# Fitting a nanobody to a helical face of prephenate dehydrogenase

How does a binder grip a surface where oily and charged groups lie side by side? This largely helical site on prephenate dehydrogenase from Pseudomonadota mixes aliphatic side chains and a tyrosine with acidic residues. Covering nonpolar surface is generally favorable, but burying a charge without a partner is costly.

Target sequence: MHDSVIDRLNDTLKELYHQAIDADKKLAALRAKGQAKFSAVLREDSDFITHADHFMPYVAELAEELELLSSSSEAEYQALLTRMVHKIQLLATTLGQFMRLD

Starting nanobody: EVQLVESGGGLVQPGGSLRLSCTTSTSLSLIFRSGWYRQAPGKQRELVASIRLSGITDYADSMKGRFTISRDNARNTVFLEMNNLTTEDTAVYYCNARLFDDSGRLYNYWGQGTQVTVSS

Modelled complex:
Amino acid sequence: MHDSVIDRLNDTLKELYHQAIDADKKLAALRAKGQAKFSAVLREDSDFITHADHFMPYVAELAEELELLSSSSEAEYQALLTRMVHKIQLLATTLGQFMRLD
Amino acid sequence: EVQLVESGGGLVQPGGSLRLSCTTSTSLSLIFRSGWYRQAPGKQRELVASIRLSGITDYADSMKGRFTISRDNARNTVFLEMNNLTTEDTAVYYCNARLFDDSGRLYNYWGQGTQVTVSS
């Protein structure tokens, strides 16, 4: 019933996963030079439960939610999907902005 | 393909302790959730403990206070410390890791299992 949406979300998470690998390498390099001091890469008021100083934990949260979405009731599905899409958009935007920094 | 290798199982007396190890062929920083499941004869596989990339842990109710999951990222190893064991803890213990497979799909990988036997 929802297989095509789940497949599209999986593809999106795969892209975020690869971006997070690259972003976290860049973060580690900046921190080794003393050039990154923030304790969290997303604002505290995001819909994420995770508050981490690198990107991969946020991708991991979304991956857990994809598993929940795949097994959710019809009543739960739309609310969880809407929240996931918002969180994906925020993470993708933040990753893109970060990777453009010199 | 990701490989998981369990070790540390064996025979132990009731009240005893064991430490299980699971070594992964990939960096733990790429594994979204890792953990331990167990299966006793005639029963379904059940969660024992898991640890998320964030560090958040989850335990089945009957294991709380007796079992501790942890990890060593430098050695690509996930641990389960088991204390105050009873005969009801006898089972094959399986390591589990959830991450993307080679085709790009989110997948659960399993080890071959290690036997834990609690007997007087």

The structures and binding outcomes here are all predictions, with no affinity experiments behind them. Residues are numbered sequentially along each chain, not by an antibody scheme. Each candidate is compared with the parent sequence, the best design so far, and its mutations are carried forward only where stated.

## CDR1 and its neighboring loops

Does mutating leucine 30 to phenylalanine and arginine 105 to glycine improve binding? The binder's Leu30 rests against target Tyr17 and Ile21, while its Arg105 forms a salt bridge with target Asp7. No, predicted binding is far worse, and no reliable complex emerges. Glycine cannot keep the salt bridge, and the ring may crowd position 30, but their effects cannot be separated.

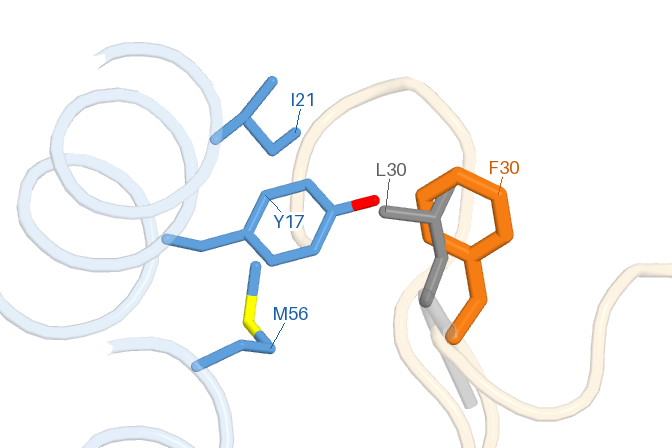
Leucine 30 to phenylalanine near target Tyr17, Ile21 and Met56, with the old side chain gray, the new one orange and target residues blue. In every panel, a dashed line is a polar contact in that particular model; the text follows the consensus of the predictions, so the two can differ.

How does a candidate with serine 29 to proline and arginine 33 to asparagine compare with the parent? The binder's Ser29 grazes target Met56, and its Arg33 pairs with target Glu64 and Glu67. It falls far short in predicted affinity, and its placement is uncertain. Asparagine lacks the charge and reach to bridge those acids, though proline could also distort the loop.

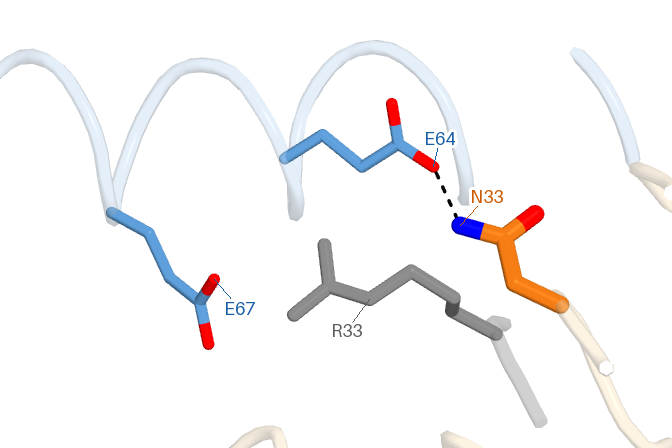
Arginine 33 to asparagine, with target Glu64 and Glu67.

What is the net effect of phenylalanine 32 to leucine with arginine 105 to lysine? The binder's Phe32 nestles among target Tyr17, Met56, Val59, Ala60 and Ala63, and its Arg105 pairs with Asp7. The prediction is a net loss, without a dependable binding mode. Both mutations preserve general chemical character, so shape may matter at one or both positions.

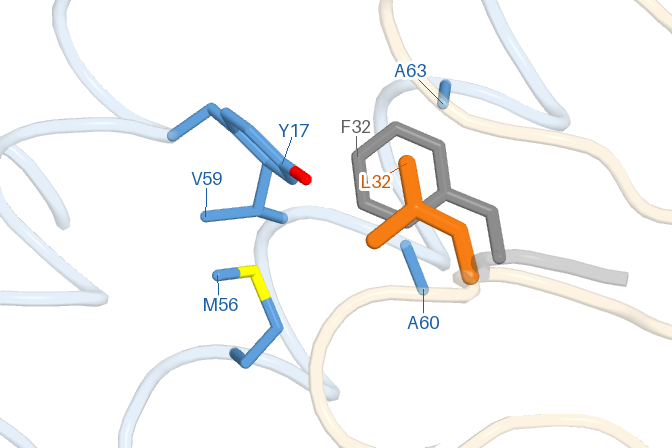
Phenylalanine 32 to leucine, with target Tyr17, Met56, Val59, Ala60 and Ala63.

Is a candidate with leucine 30 to isoleucine and arginine 52 to leucine a stronger binder? The binder's Leu30 touches target Tyr17 and Ile21, while its Arg52 only brushes Glu64. Yes, it is predicted to be far stronger, and it becomes the parent sequence. Ile30 keeps only Tyr17, and Leu52 settles against Glu64. The binder's Arg98 stops packing against target Glu67 but retains their salt bridge. Shedding a poorly paired charge at 52 may help, although neither mutation can be credited alone.

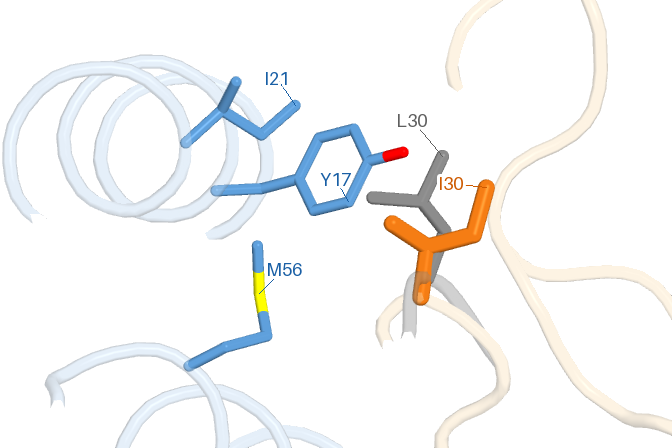
Leucine 30 to isoleucine, with target Tyr17, Ile21 and Met56.

## Between the central patch and the flanks

Does arginine 98 to leucine improve binding? The binder's Arg98 forms a salt bridge with target Glu67. Yes, predicted binding improves greatly, and the mutation is carried forward. Leu98 lies against target Ala63. The binder's Ile56 now reaches target Ile49, and its Leu106 gains contact with Leu66 and a backbone hydrogen bond to Asn10. Binder Phe32 loses Met56, and Arg33 loses some packing against Glu64. A compact nonpolar side chain probably lets the surfaces seat better, outweighing the lost salt bridge.

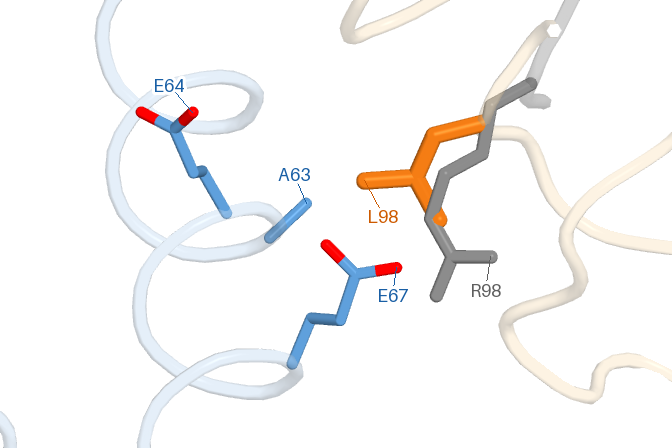
Arginine 98 to leucine, with target Ala63, Glu64 and Glu67.

How does leucine 52 to phenylalanine with arginine 105 to isoleucine compare with the parent? The binder's Leu52 touches target Glu64, and its Arg105 pairs with Asp7 while lying along Asn10. The candidate falls short in modelled affinity. Phe52 still meets Glu64, but Ile105 hardly reaches Asn10, and binder Ile56 leaves target Ile49. The missing salt bridge is a plausible cause, though the ring may contribute.

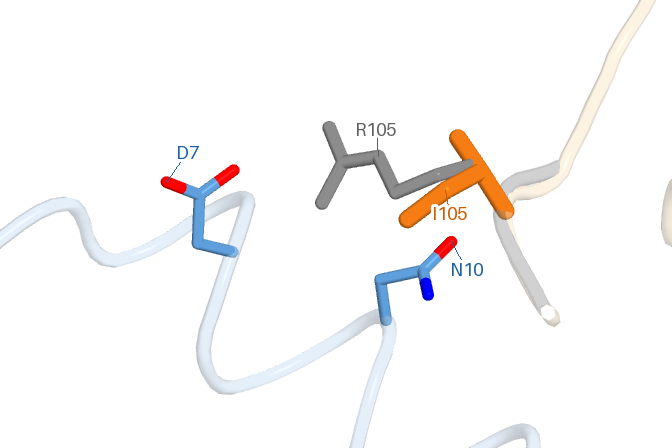
Arginine 105 to isoleucine, with target Asp7 and Asn10.

## The helix bearing target Tyr17

What is the net effect of phenylalanine 100 to tryptophan? The binder's Phe100 lies across target Leu13, Lys14 and Tyr17. A net loss in binding is predicted. Trp100 touches the same residues, and binder Arg33 regains packing against target Glu64, so the contacts do not explain the decline. The larger ring may simply fit less comfortably.

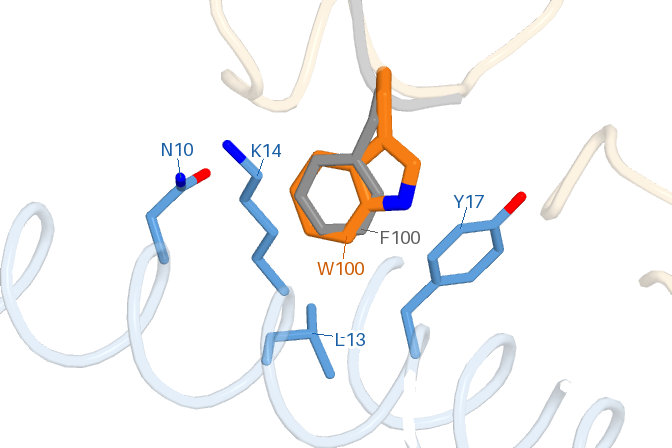
Phenylalanine 100 to tryptophan, with target Asn10, Leu13, Lys14 and Tyr17.

Is a candidate with leucine 52 to histidine and phenylalanine 100 to isoleucine stronger? The original binder residues meet target Glu64 and the Leu13, Lys14 and Tyr17 surface, respectively. No, it is expected to be much weaker, and its position on the target is unresolved. Branched isoleucine may cover that surface less well than a flat ring, but histidine could share the blame.

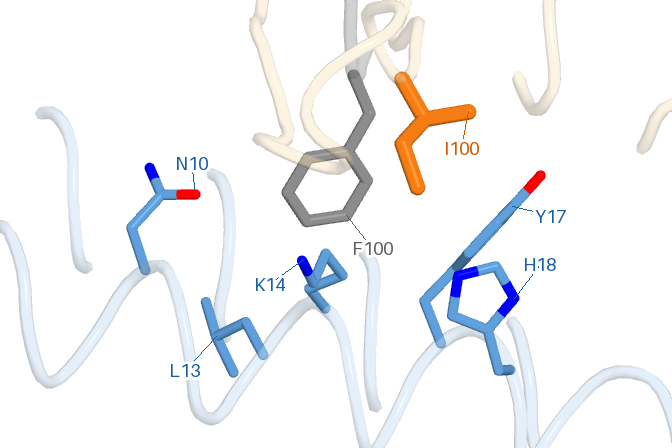
Phenylalanine 100 to isoleucine, with target Asn10, Leu13, Lys14, Tyr17 and His18.

Does serine 54 to alanine with phenylalanine 100 to valine improve binding? The binder's Ser54 skims target Thr50 and Pro57, while its Phe100 covers Leu13, Lys14 and Tyr17. No, computed binding is far worse, with no trustworthy arrangement. Valine may leave much of the ring's footprint empty, although the alanine's part is unknown.

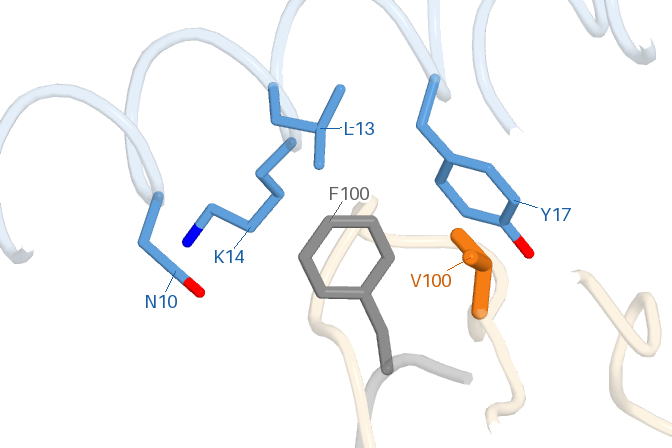
Phenylalanine 100 to valine, overlaid on the parent's pose, with target Asn10, Leu13, Lys14 and Tyr17.

How does leucine 99 to glutamine compare with the parent? The binder's Leu99 has no consistent contact with the target. The candidate outperforms the parent in predicted affinity and takes its place. Gln99 forms a hydrogen bond with target Tyr17. Its amide probably makes use of the tyrosine's polar edge, which leucine cannot do.

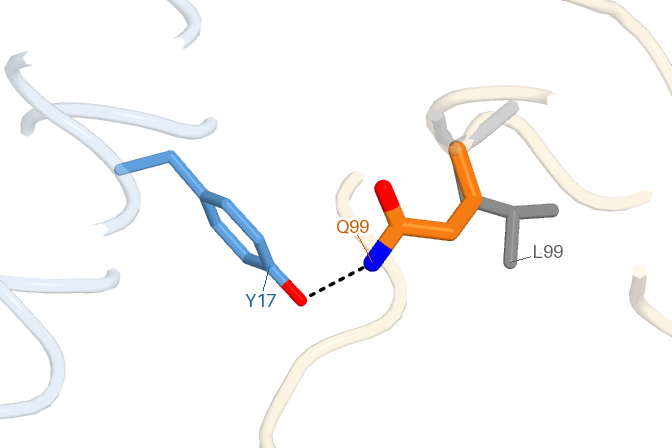
Leucine 99 to glutamine, with target Tyr17.

## Around target Asn10 and the acidic residues

What is the net effect of leucine 106 to tyrosine? The binder's Leu106 fits against target Ala63 and Leu66, and its backbone hydrogen-bonds to Asn10. The prediction is a large net loss, with no well-defined complex. A long, rigid ring may not fit here and could displace the backbone.

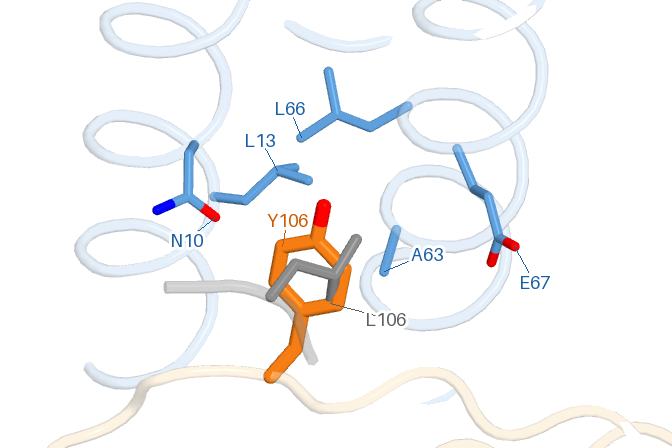
Leucine 106 to tyrosine, with target Asn10, Leu13, Ala63, Leu66 and Glu67.

Is the leucine 52 to serine candidate a stronger binder? The binder's Leu52 leans on target Glu64. No, it is predicted to bind about as well, so the parent stays. Ser52 makes only glancing contact with Glu64, but binder Arg33 and Leu98 now press against that residue, and Ile30 regains contact with target Tyr17. These adjustments may compensate, and leucine itself seems dispensable here.

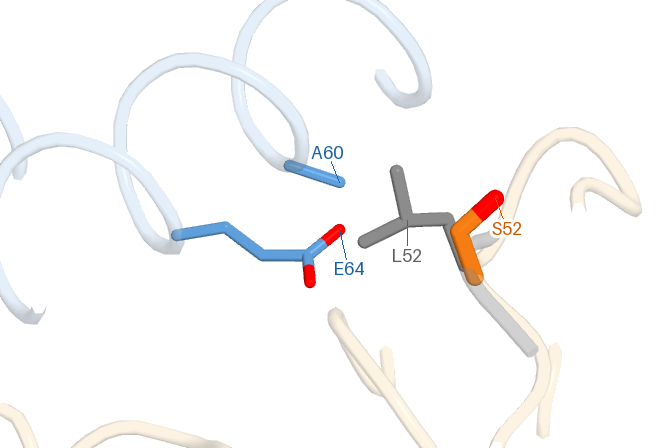
Leucine 52 to serine, with target Ala60 and Glu64.

Does arginine 105 to proline improve binding? The binder's Arg105 forms a salt bridge with target Asp7. No, predicted binding is far worse. The nanobody adopts a different pose, with Pro105 just brushing target Gln78. Proline removes the charge and constrains the backbone, and either could unsettle the loop.

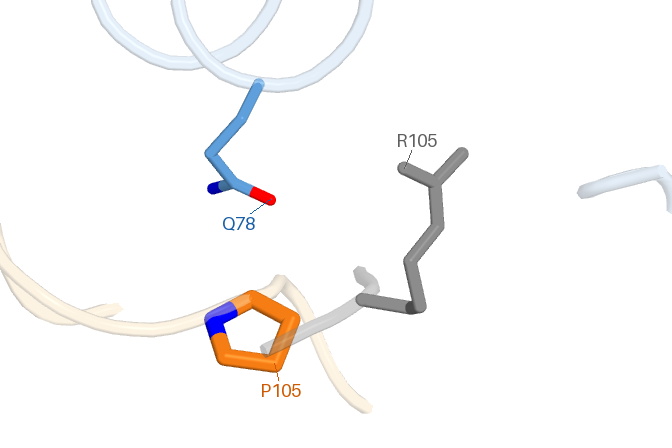
Arginine 105 to proline, with the parent overlaid on the candidate's pose and target Gln78 drawn.

## The CDR3 flanks and the center of the site

How does glutamine 99 to phenylalanine compare with the parent? The binder's Gln99 hydrogen-bonds to target Tyr17. The candidate falls far short in computed affinity and cannot be placed reliably. Phenylalanine forfeits the hydrogen bond, but leucine lacked it too and still gave a defined complex, so the ring's bulk probably adds a penalty.

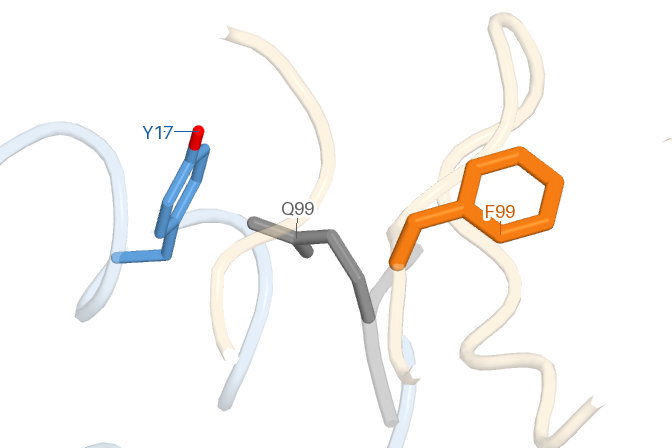
Glutamine 99 to phenylalanine, with target Tyr17.

What is the net effect of asparagine 108 to arginine? The binder's Asn108 hydrogen-bonds to target Glu67. A net loss is predicted, even though Arg108 forms a salt bridge with the same residue. The contacts alone do not account for this. Binder Arg33 already pairs with Glu67, so another charge may not repay the cost of shedding water and ordering a long side chain.

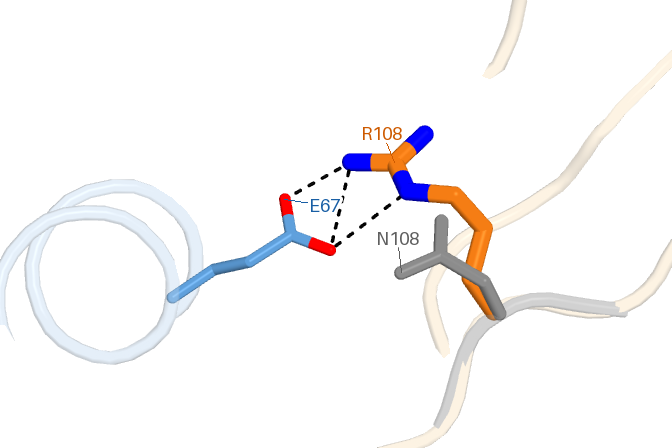
Asparagine 108 to arginine, with target Glu67.

Is the phenylalanine 32 to tryptophan candidate stronger? The binder's Phe32 sits among target Tyr17, Val59, Ala60 and Ala63. No, it is expected to be far weaker, and no convincing complex forms in the model. The double ring is probably too large for this space between the helices.

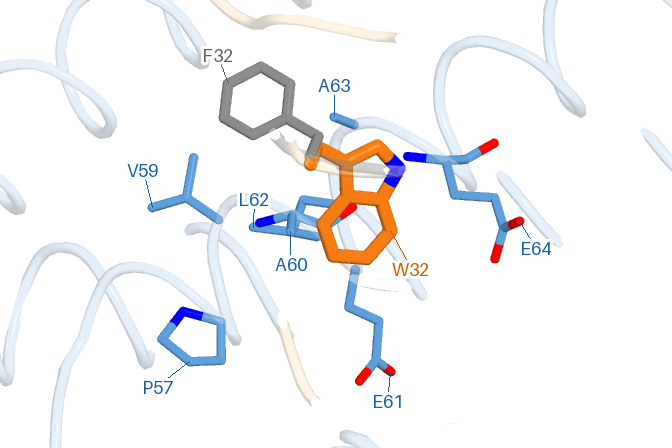
Phenylalanine 32 to tryptophan, overlaid on the parent's pose, with target Pro57 and Val59 through Glu64.

Does leucine 98 to glutamine with asparagine 108 to leucine improve binding? The binder's Leu98 covers target Ala63, and its Asn108 hydrogen-bonds to Glu67. No, modelled binding is far worse, and the pose is uncertain. The pair puts an amide by a nonpolar spot and a hydrocarbon by an acid, and either mismatch could be responsible.

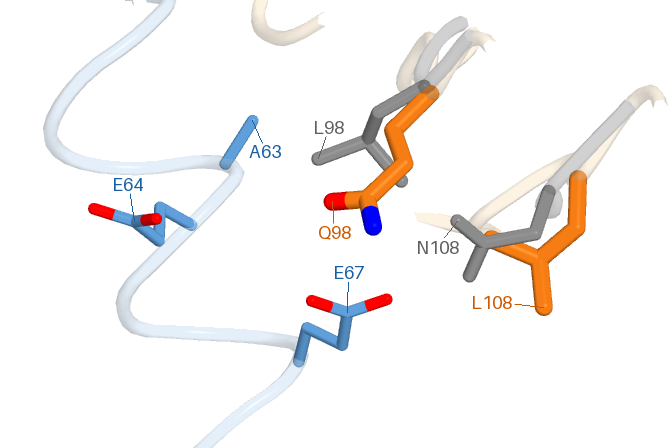
Leucine 98 to glutamine and asparagine 108 to leucine, overlaid on the parent's pose, with target Ala63, Glu64 and Glu67.

How does leucine 106 to glutamine compare with the parent? The binder's Leu106 contacts target Ala63 and Leu66, with its backbone bonded to Asn10. The candidate falls far short in predicted affinity, with no settled placement. Glutamine is similar in size but polar. Together with the tyrosine result, this suggests a need for a medium-sized nonpolar side chain.

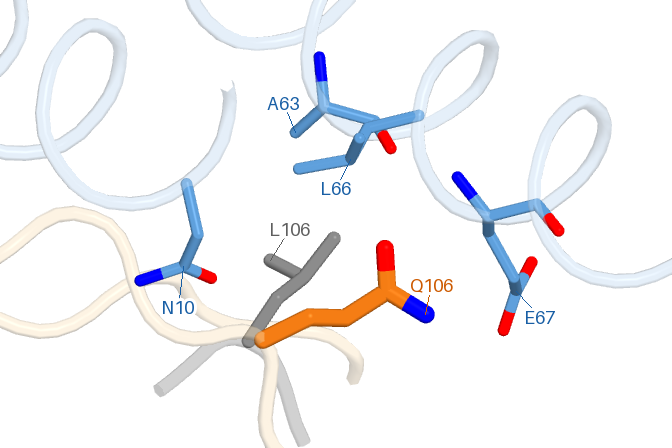
Leucine 106 to glutamine, overlaid on the parent's pose, with target Asn10, Ala63, Leu66 and Glu67.

What is the net effect of phenylalanine 32 to valine? The binder's Phe32 spans target Tyr17, Val59, Ala60 and Ala63. The prediction is a large net loss. Val32 reaches only the alanines. Binder Leu98 also leaves Ala63, and Gly104 and Leu106 lose their backbone hydrogen bonds to target Asn10. The phenyl ring apparently helps seat CDR3 as well as filling its own space.

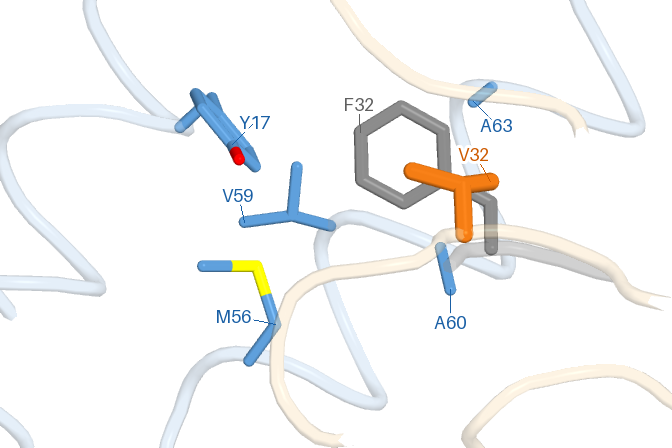
Phenylalanine 32 to valine, with target Tyr17, Met56, Val59, Ala60 and Ala63.

## The whole interface

The best design overall carries leucine 30 to isoleucine, arginine 52 to leucine, arginine 98 to leucine and leucine 99 to glutamine. Its predicted binding is far better than the starting nanobody's, and its interface is modelled with confidence.

Final nanobody: EVQLVESGGGLVQPGGSLRLSCTTSTSLSIIFRSGWYRQAPGKQRELVASILLSGITDYADSMKGRFTISRDNARNTVFLEMNNLTTEDTAVYYCNALQFDDSGRLYNYWGQGTQVTVSS

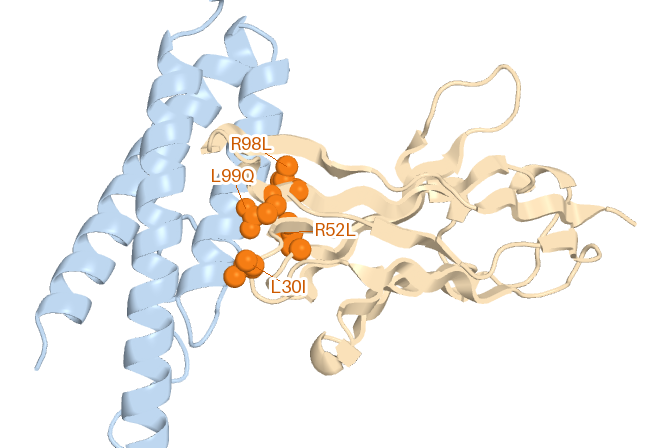
The final complex, with the target pale blue, the binder pale orange and side chains that differ from the start as orange spheres.

The predictions favor a closely fitted nonpolar center. Binder Phe32 spans target Tyr17, Val59, Ala60 and Ala63, while Phe100 covers Leu13, Lys14 and Tyr17. Leucine suits binder positions 98 and 106, near target Ala63 and Leu66. In CDR2, Leu53 meets target Met56, Pro57 and Ala60, though it was never varied, and position 52 accepts leucine or serine.

Around that center, the predictions favor specific polar partners: binder Gln99 for target Tyr17, Asn108 for Glu67, and the backbone of residues 104 and 106 for Asn10. They also support keeping Arg105 opposite target Asp7 and Arg33 opposite Glu64 and Glu67, although that evidence comes mostly from paired mutations.

The models disfavor larger rings or smaller aliphatic groups at binder positions 32 and 100, phenylalanine at 99, tyrosine or glutamine at 106, and proline at 105. They also warn against placing an arginine wherever an acid is within reach: at 98 and 108, a well-fitted neutral side chain is predicted to do better than a salt bridge.